Redesigning a nanobody against the FAD assembly factor SdhE

A histidine, able both to give and to accept hydrogen bonds, sits at one edge of a helical surface on the FAD assembly factor SdhE from Flavihumibacter solisilvae. Beside it lie hydrophobic side chains and several aspartates. Our binder for this site is a 122-residue nanobody. Every structure and binding change described here is a computer prediction, not an experimental observation.

Target sequence: MDSNKQKIKDIMGYCTISPRMVTILERFFLKIARDEEIKELDDWMHECLEHDQLFDLMIDENRDGSLSAIIPMLRKIANRQAGTESRAKKIMRLLFGENS

Starting nanobody: QVQLQESGGGLVQAGDSLRLSCTTSGSTSRIRSVGWFRQAPGEEREFGASIIRVGNTYYADSVKGRFTISRDNAKNTVYLQMNSLKAEDTAVYYCAASGRLLALREEDYPYWGQGTQVTVSS

Backbone model:
Amino acid sequence: MDSNKQKIKDIMGYCTISPRMVTILERFFLKIARDEEIKELDDWMHECLEHDQLFDLMIDENRDGSLSAIIPMLRKIANRQAGTESRAKKIMRLLFGENS
Amino acid sequence: QVQLQESGGGLVQAGDSLRLSCTTSGSTSRIRSVGWFRQAPGEEREFGASIIRVGNTYYADSVKGRFTISRDNAKNTVYLQMNSLKAEDTAVYYCAASGRLLALREEDYPYWGQGTQVTVSS
Repeated sequence: MDSNKQKIKDIMGYCTISPRMVTILERFFLKIARDEEIKELDDWMHECLEHDQLFDLMIDENRDGSLSAIIPMLRKIANRQAGTESRAKKIMRLLFGENS
Repeated sequence: QVQLQESGGGLVQAGDSLRLSCTTSGSTSRIRSVGWFRQAPGEEREFGASIIRVGNTYYADSVKGRFTISRDNAKNTVYLQMNSLKAEDTAVYYCAASGRLLALREEDYPYWGQGTQVTVSS
């Protein structure tokens, strides 16, 4: 069980997840996701192997009743990743201007 | 590489109940959903119900409230409980499996069973 938390952290070193997708995952496992959200989740899972692996690990955690700890962790990661991307975009704009 | 086997079909009277079973075997680790389709003579195969690995269920409007799909993970078996059967429910019922979560169309399912006949007499 603890190994799945670490596996999720390791996977998140090689991919990104948006705060919106974390919300969709939470809604999916609570069984309140709408069909369009489930479609978006399907597409996200098929974008790369890391997303697919993350989803499988979350299924395992949900079966064991441990998902309530995983969602907050993913949200922190997603928020940090969004902040890092925003700073990088700001730096690129400062270095190269706003020509796009 | 995924095998699906339906069972439980037969001849019943209108108003009766019947439970279909679908057992999956083979390389099933990437299967995310299992569904039931049906095909009446001379008609296209239509979606009936599906269940995903975490338990969410989906139903066509024509069967909602009468049919219940469920799963026994220990037996790798998905069930379709059909209540209040009507003559219009007469069809070959197919079990199918997919790697997609939201698989509501025939095209979403790469793996199929051979089908089991359900005949509802009035």

Residues are numbered sequentially along each chain, not by an antibody scheme. Replacements are always in the binder, and each mutant is built on and compared with the baseline, the best design so far. Initially, the binder's CDR1 arginines R30 and R32 pair with target aspartates, CDR2 lies against target F28, F29 and I59, and CDR3 spans the surface around target D42.

We begin with I52Y+G99H. In CDR2, I52 rests on target F28, while G99 in CDR3 only grazes target H46. The predicted verdict is an equivalent binder. H99 packs against H46 and hydrogen-bonds to it through the backbone, but Y52 finds no steady partner, and binder R53 and R100 lose contacts with target I59 and D42, respectively. Gains and losses may cancel.

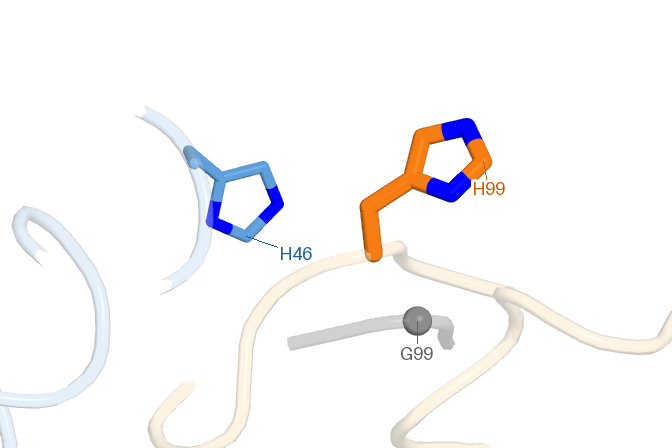
G99H beside target H46, with the old side chain gray, the new one orange and target residues blue. Throughout, dashed lines are the polar contacts of just the one model drawn; the text goes by what most predictions agree on, which may be fewer bonds.

In R32K+L102M, the original R32 packs on target M45 and F55 and forms salt bridges with D52 and D56; L102 in CDR3 touches target K39. With these replacements in place, the binder is predicted to match the baseline. Lysine preserves the positive charge and all the arginine's partners, which probably explains its tolerance. M102 only brushes target D35, I38 and D42.

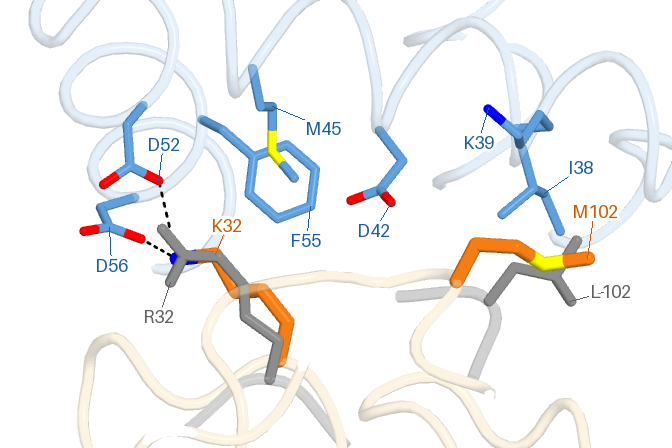
R32K+L102M with target I38, K39, D42, M45, D52, F55 and D56.

Next comes I52V+R100K+L101M. I52 touches target F28, and R100 packs on target D42 and H46 while pairing with D42 and D43. L101 sits among target F28, L41, M45 and F55, also touching D42 and bonding to it through the backbone. Computed binding is flat. V52 loses its contact and K100 has no salt bridges, but M101 fills the same hydrophobic pocket, suggesting that a flexible nonpolar chain can stand in for leucine.

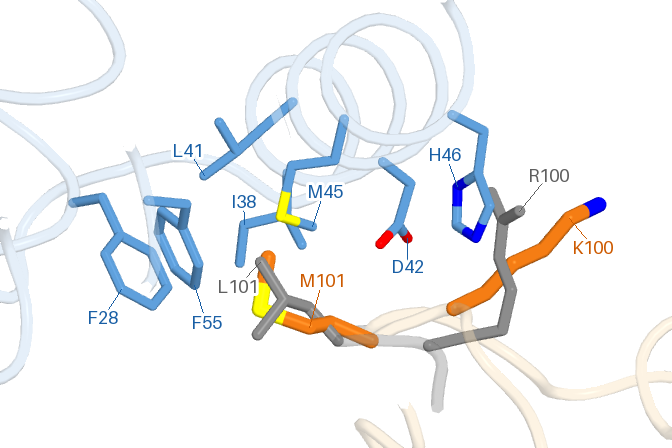
L101M and R100K with target F28, I38, L41, D42, M45, H46 and F55.

R100N alone replaces the arginine that lies on target H46 and pairs with D42 and D43. The model's verdict is an improved binder. N100 still packs on D42 and now hydrogen-bonds to H46, while binder R53 gains a salt bridge to target D56. These bonds may outweigh the lost ion pairs, which are often worth little when exposed to water. R100N enters the baseline.

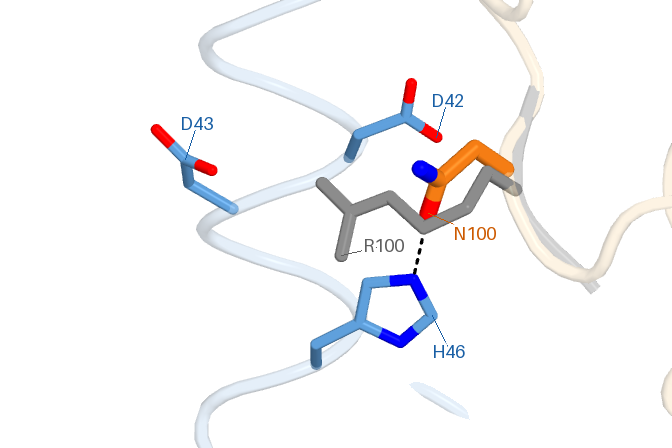
R100N with target D42, D43 and H46.

R32K+L101Y+L102M alters the arginine paired with target D52 and D56, the pocket leucine, and L102, which now rests on target D35 and I38. So changed, the binder is predicted to underperform the baseline by far, and it has no reliable pose. Since R32K+L102M was tolerated earlier, suspicion falls on tyrosine, perhaps too bulky and polar for the pocket.

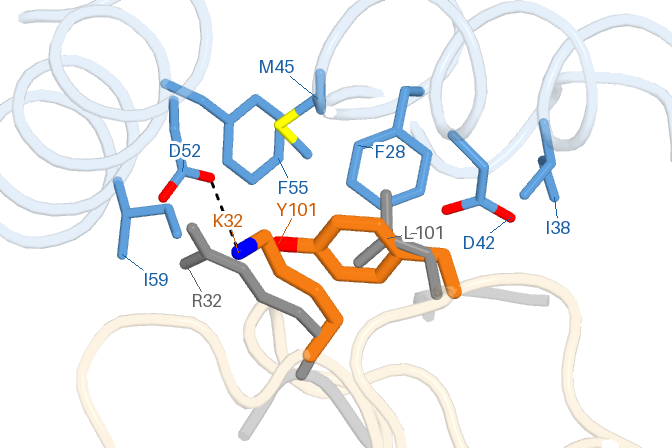
L101Y and R32K with target F28, I38, D42, M45, D52, F55 and I59.

In I52T+Y58N, the outgoing I52 packs on target F28, and Y58 skims target D35 and I38. Predicted binding goes up. T52 only grazes F28 and N58 has no steady partner, so the contacts do not explain the gain. Both replacements are carried forward.

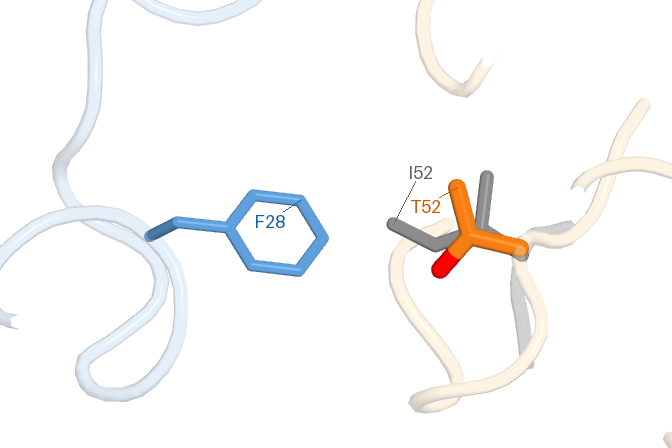
I52T beside target F28.

R32H+N56W+L101T involves R32, on target M45 and D52; the binder's N56, on target F28; and the pocket leucine. The computed verdict is a severely impaired binder, with no dependable pose. Histidine largely gives up the charge, tryptophan adds bulk, and threonine is short for the pocket; any could be responsible.

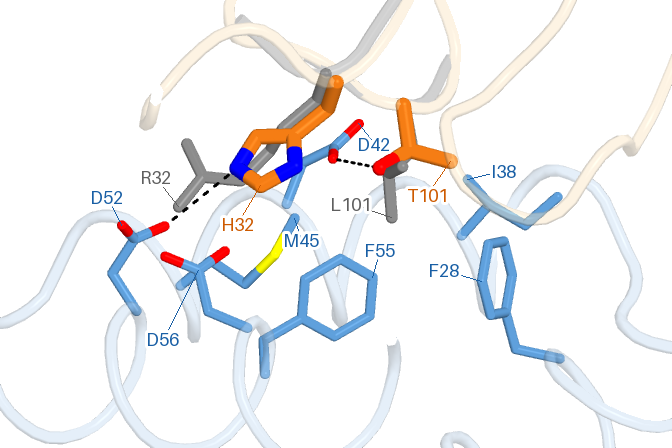
L101T and R32H with target F28, I38, D42, M45, D52, F55 and D56.

N100R reverses an earlier replacement, removing the asparagine that touches target D42 and bonds to H46. With arginine back, the binder is expected to match the baseline. Salt bridges to D42 and D43 return, while binder R53 loses its bridge to target D56. Asparagine's advantage thus seems to depend on the surrounding sequence. N100 stays.

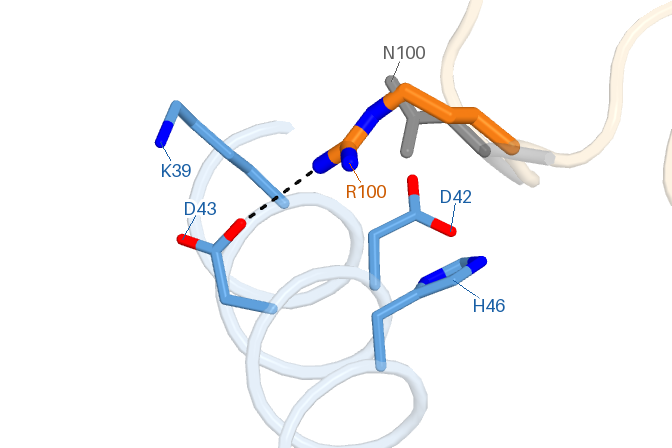
N100R with target K39, D42, D43 and H46.

Now consider V54A+N56L+L102P. V54 packs on target F28, F29 and I59, binder N56 touches F28, and L102 lies on target D35 and I38 with a backbone hydrogen bond to D42. Predicted binding falls sharply, and the model cannot place the mutant with confidence. Alanine offers less packing surface and proline lacks a backbone NH, plausible costs that cannot be separated here.

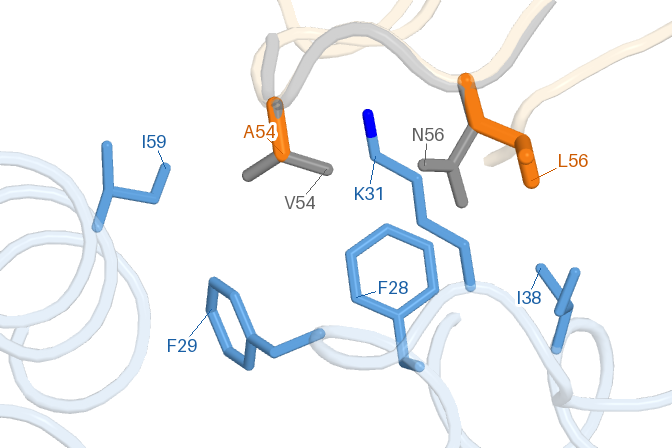
V54A and N56L, laid onto the earlier design's pose, with target F28, F29, K31, I38 and I59.

V54F+G99R+N100R changes that same valine and two residues that hydrogen-bond to target H46, G99 doing so through the backbone. The predicted verdict is an impaired binder. F54 adds contacts with target F55 and K31, and R99 keeps the backbone bond, but R100 approaches the like-charged target K39, and binder R53 loses its salt bridge. As N100R alone was neutral, added bulk or the second arginine may be responsible.

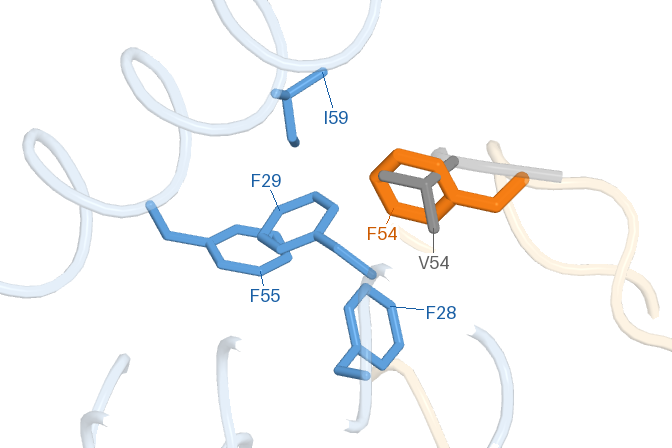
V54F with target F28, F29, F55 and I59.

L102E replaces just the leucine lying on target D35 and I38. With glutamate in place, the binder is predicted to fall far short of the baseline. The backbone bond to target D42 survives and E102 touches K39, but packing on I38 is lost and the carboxylate sits near D35. Charge repulsion and lost hydrophobic contact probably both matter.

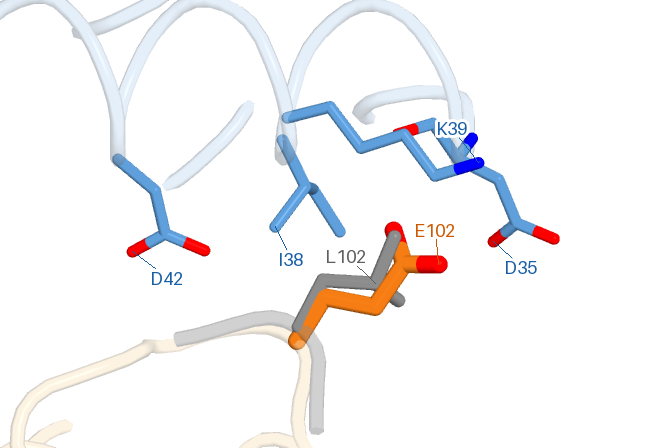
L102E with target D35, I38, K39 and D42.

V54F+L102G changes the valine on target F28, F29 and I59 and the leucine on target D35 and I38. Computed binding drops steeply. F54 loses I59, and G102 retains only the backbone bond to target D42. Lost packing at either position, or a loop loosened by glycine, could account for this.

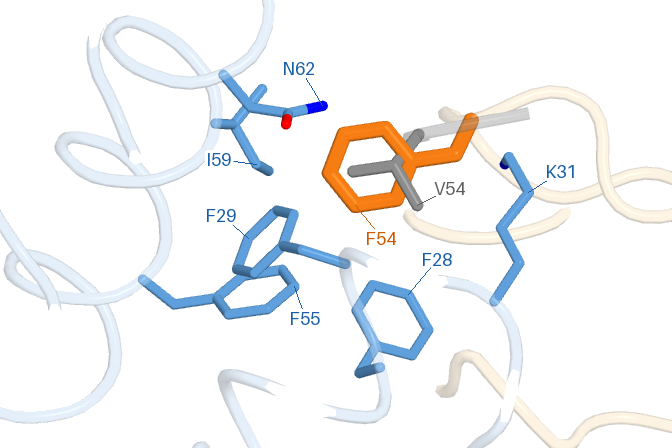
V54F with target F28, F29, K31, F55, I59 and N62.

S29N concerns a CDR1 serine in glancing contact with target D56. The model's verdict is an equivalent binder. Asparagine makes the same faint contact, suggesting that this peripheral position contributes little.

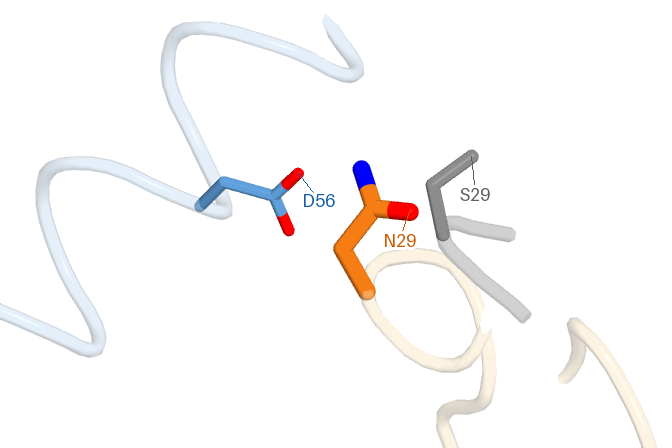
S29N beside target D56.

In R53H+N56G+L102Y, the outgoing R53 pairs with target D56 and packs on I59, binder N56 touches target F28, and L102 covers target D35 and I38. With all three in place, the binder is predicted to outperform the baseline. H53 keeps only I59 and G56 has no steady contact, while Y102 keeps leucine's contacts and adds target K39. The broad ring may cover this partly polar patch better, though no replacement can be credited alone. All three join the baseline.

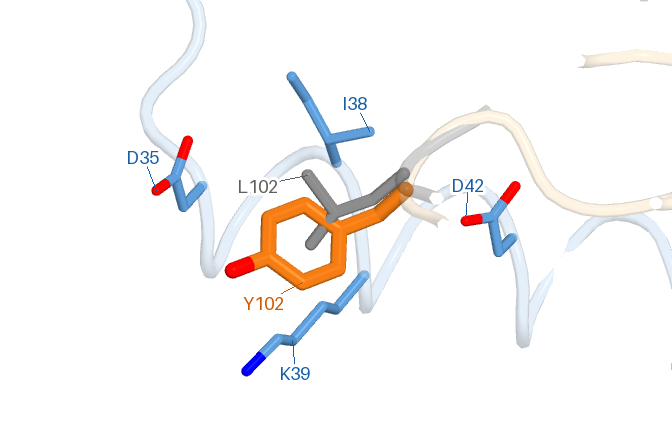
L102Y with target D35, I38, K39 and D42.

H53R+N100R+L101N changes H53, on target I59; N100, on target D42 and H46; and L101, among target F28, L41, M45 and F55. Predicted binding is far down. R53 regains its salt bridge to target D56, and R100 those to D42 and D43, but N101 keeps only its backbone bond to D42. The ion pairs apparently cannot offset the lost hydrophobic packing.

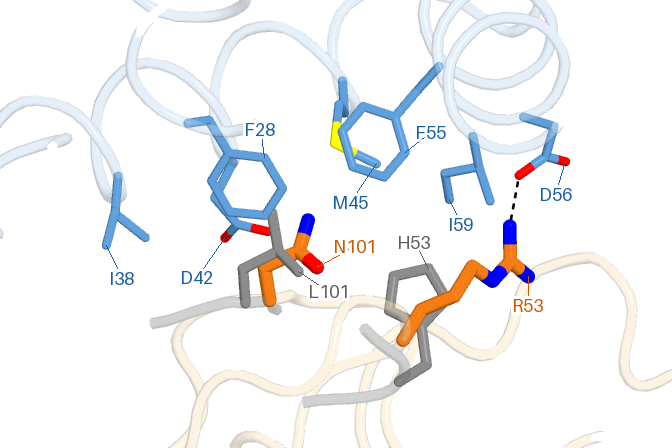
L101N and H53R with target F28, I38, D42, M45, F55, D56 and I59.

N100R+L101N+Y102L alters the asparagine bonded to target H46, the pocket leucine, and the tyrosine on target D35, I38 and K39. The computed verdict is a greatly impaired binder. The pose changes: R100 reaches target D52, N101 moves to target F55, D56 and I59, and L102 settles on target L41, D42 and M45. The loop may be shifting to bring another leucine toward the pocket.

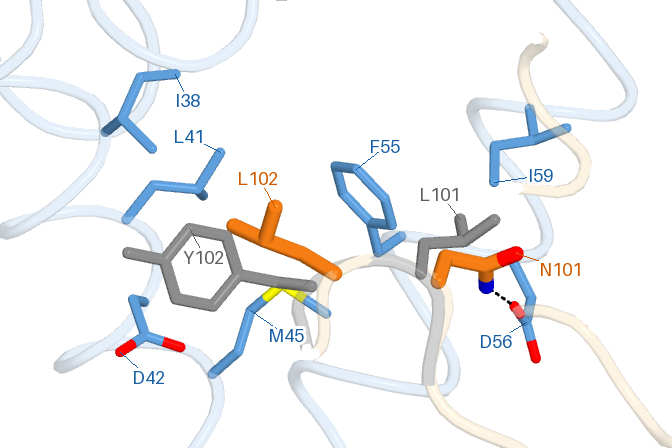
L101N and Y102L, with the old binder laid onto the new pose, beside target I38, L41, D42, M45, F55, D56 and I59.

L101N by itself replaces the leucine among target F28, L41, M45 and F55. With it in place, the binder is predicted to underperform the baseline severely, and no trustworthy pose emerges. This replacement is therefore sufficient for the loss. Asparagine is nearly leucine's size, but its amide is probably costly to bury among nonpolar side chains.

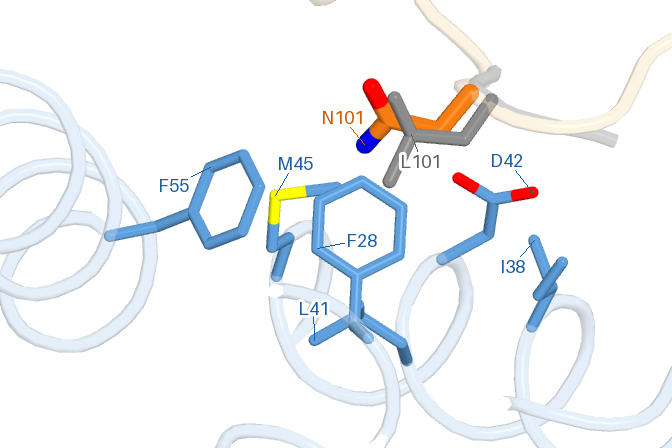
L101N, laid onto the earlier design's pose, with target F28, I38, L41, D42, M45 and F55.

N100R+L101N replaces both the pocket leucine and its neighbor on target D42 and H46. Computed binding is again far down, with the pose uncertain. A positive charge for the nearby aspartates does not appear to compensate.

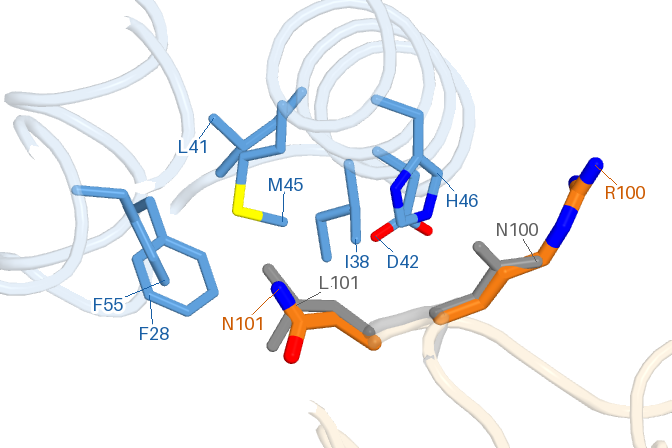
L101N and N100R, laid onto the earlier design's pose, with target F28, I38, L41, D42, M45, H46 and F55.

H53R+L101N instead replaces the pocket leucine and the histidine on target I59. The predicted verdict is a badly impaired binder that cannot be reliably placed. Restoring arginine in CDR2 likewise seems unable to make up for the leucine.

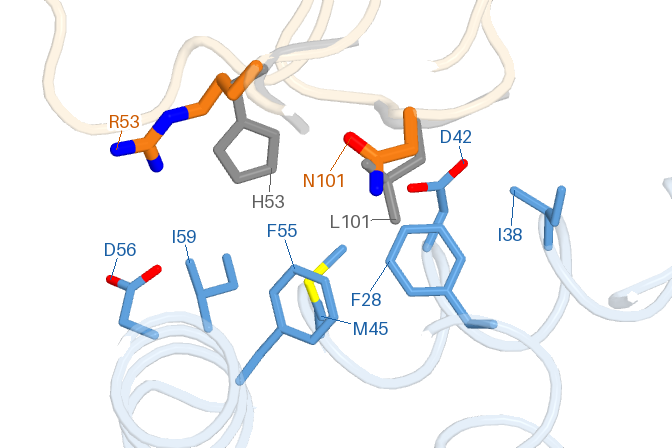
L101N and H53R, laid onto the earlier design's pose, with target F28, I38, D42, M45, F55, D56 and I59.

The best design overall carries I52T+R53H+N56G+Y58N+R100N+L102Y. It is predicted to bind far better than the starting nanobody, with moderate confidence in the modelled interface.

Final sequence: QVQLQESGGGLVQAGDSLRLSCTTSGSTSRIRSVGWFRQAPGEEREFGASITHVGGTNYADSVKGRFTISRDNAKNTVYLQMNSLKAEDTAVYYCAASGNLYALREEDYPYWGQGTQVTVSS

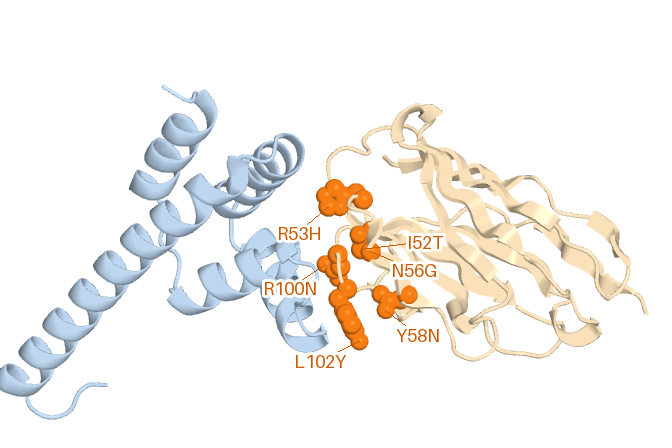
The final complex, with the target pale blue, the binder pale orange and side chains that differ from the start as orange spheres.

For this target, the predictions favor above all a nonpolar side chain at binder position 101, in the pocket of target F28, L41, M45 and F55. Leucine serves and methionine appears tolerated; asparagine is strongly disfavored, as were mutants containing threonine or tyrosine there. Position 102 favors a sizable uncharged residue over target D35, I38 and K39, with tyrosine in the best design. Avoid glutamate there, and be wary of glycine and proline. The backbone of both positions bonds to target D42.

Around this core, the predictions favor keeping binder R30 and a positive residue at 32 facing target D52 and D56, and valine at 54 against target F28 and I59, although none was tested alone. Asparagine at 100 suits target H46, with an advantage over arginine that depends on context. Despite the site's many aspartates, extra salt bridges bring no dependable predicted gain and should not be sought at the expense of hydrophobic packing.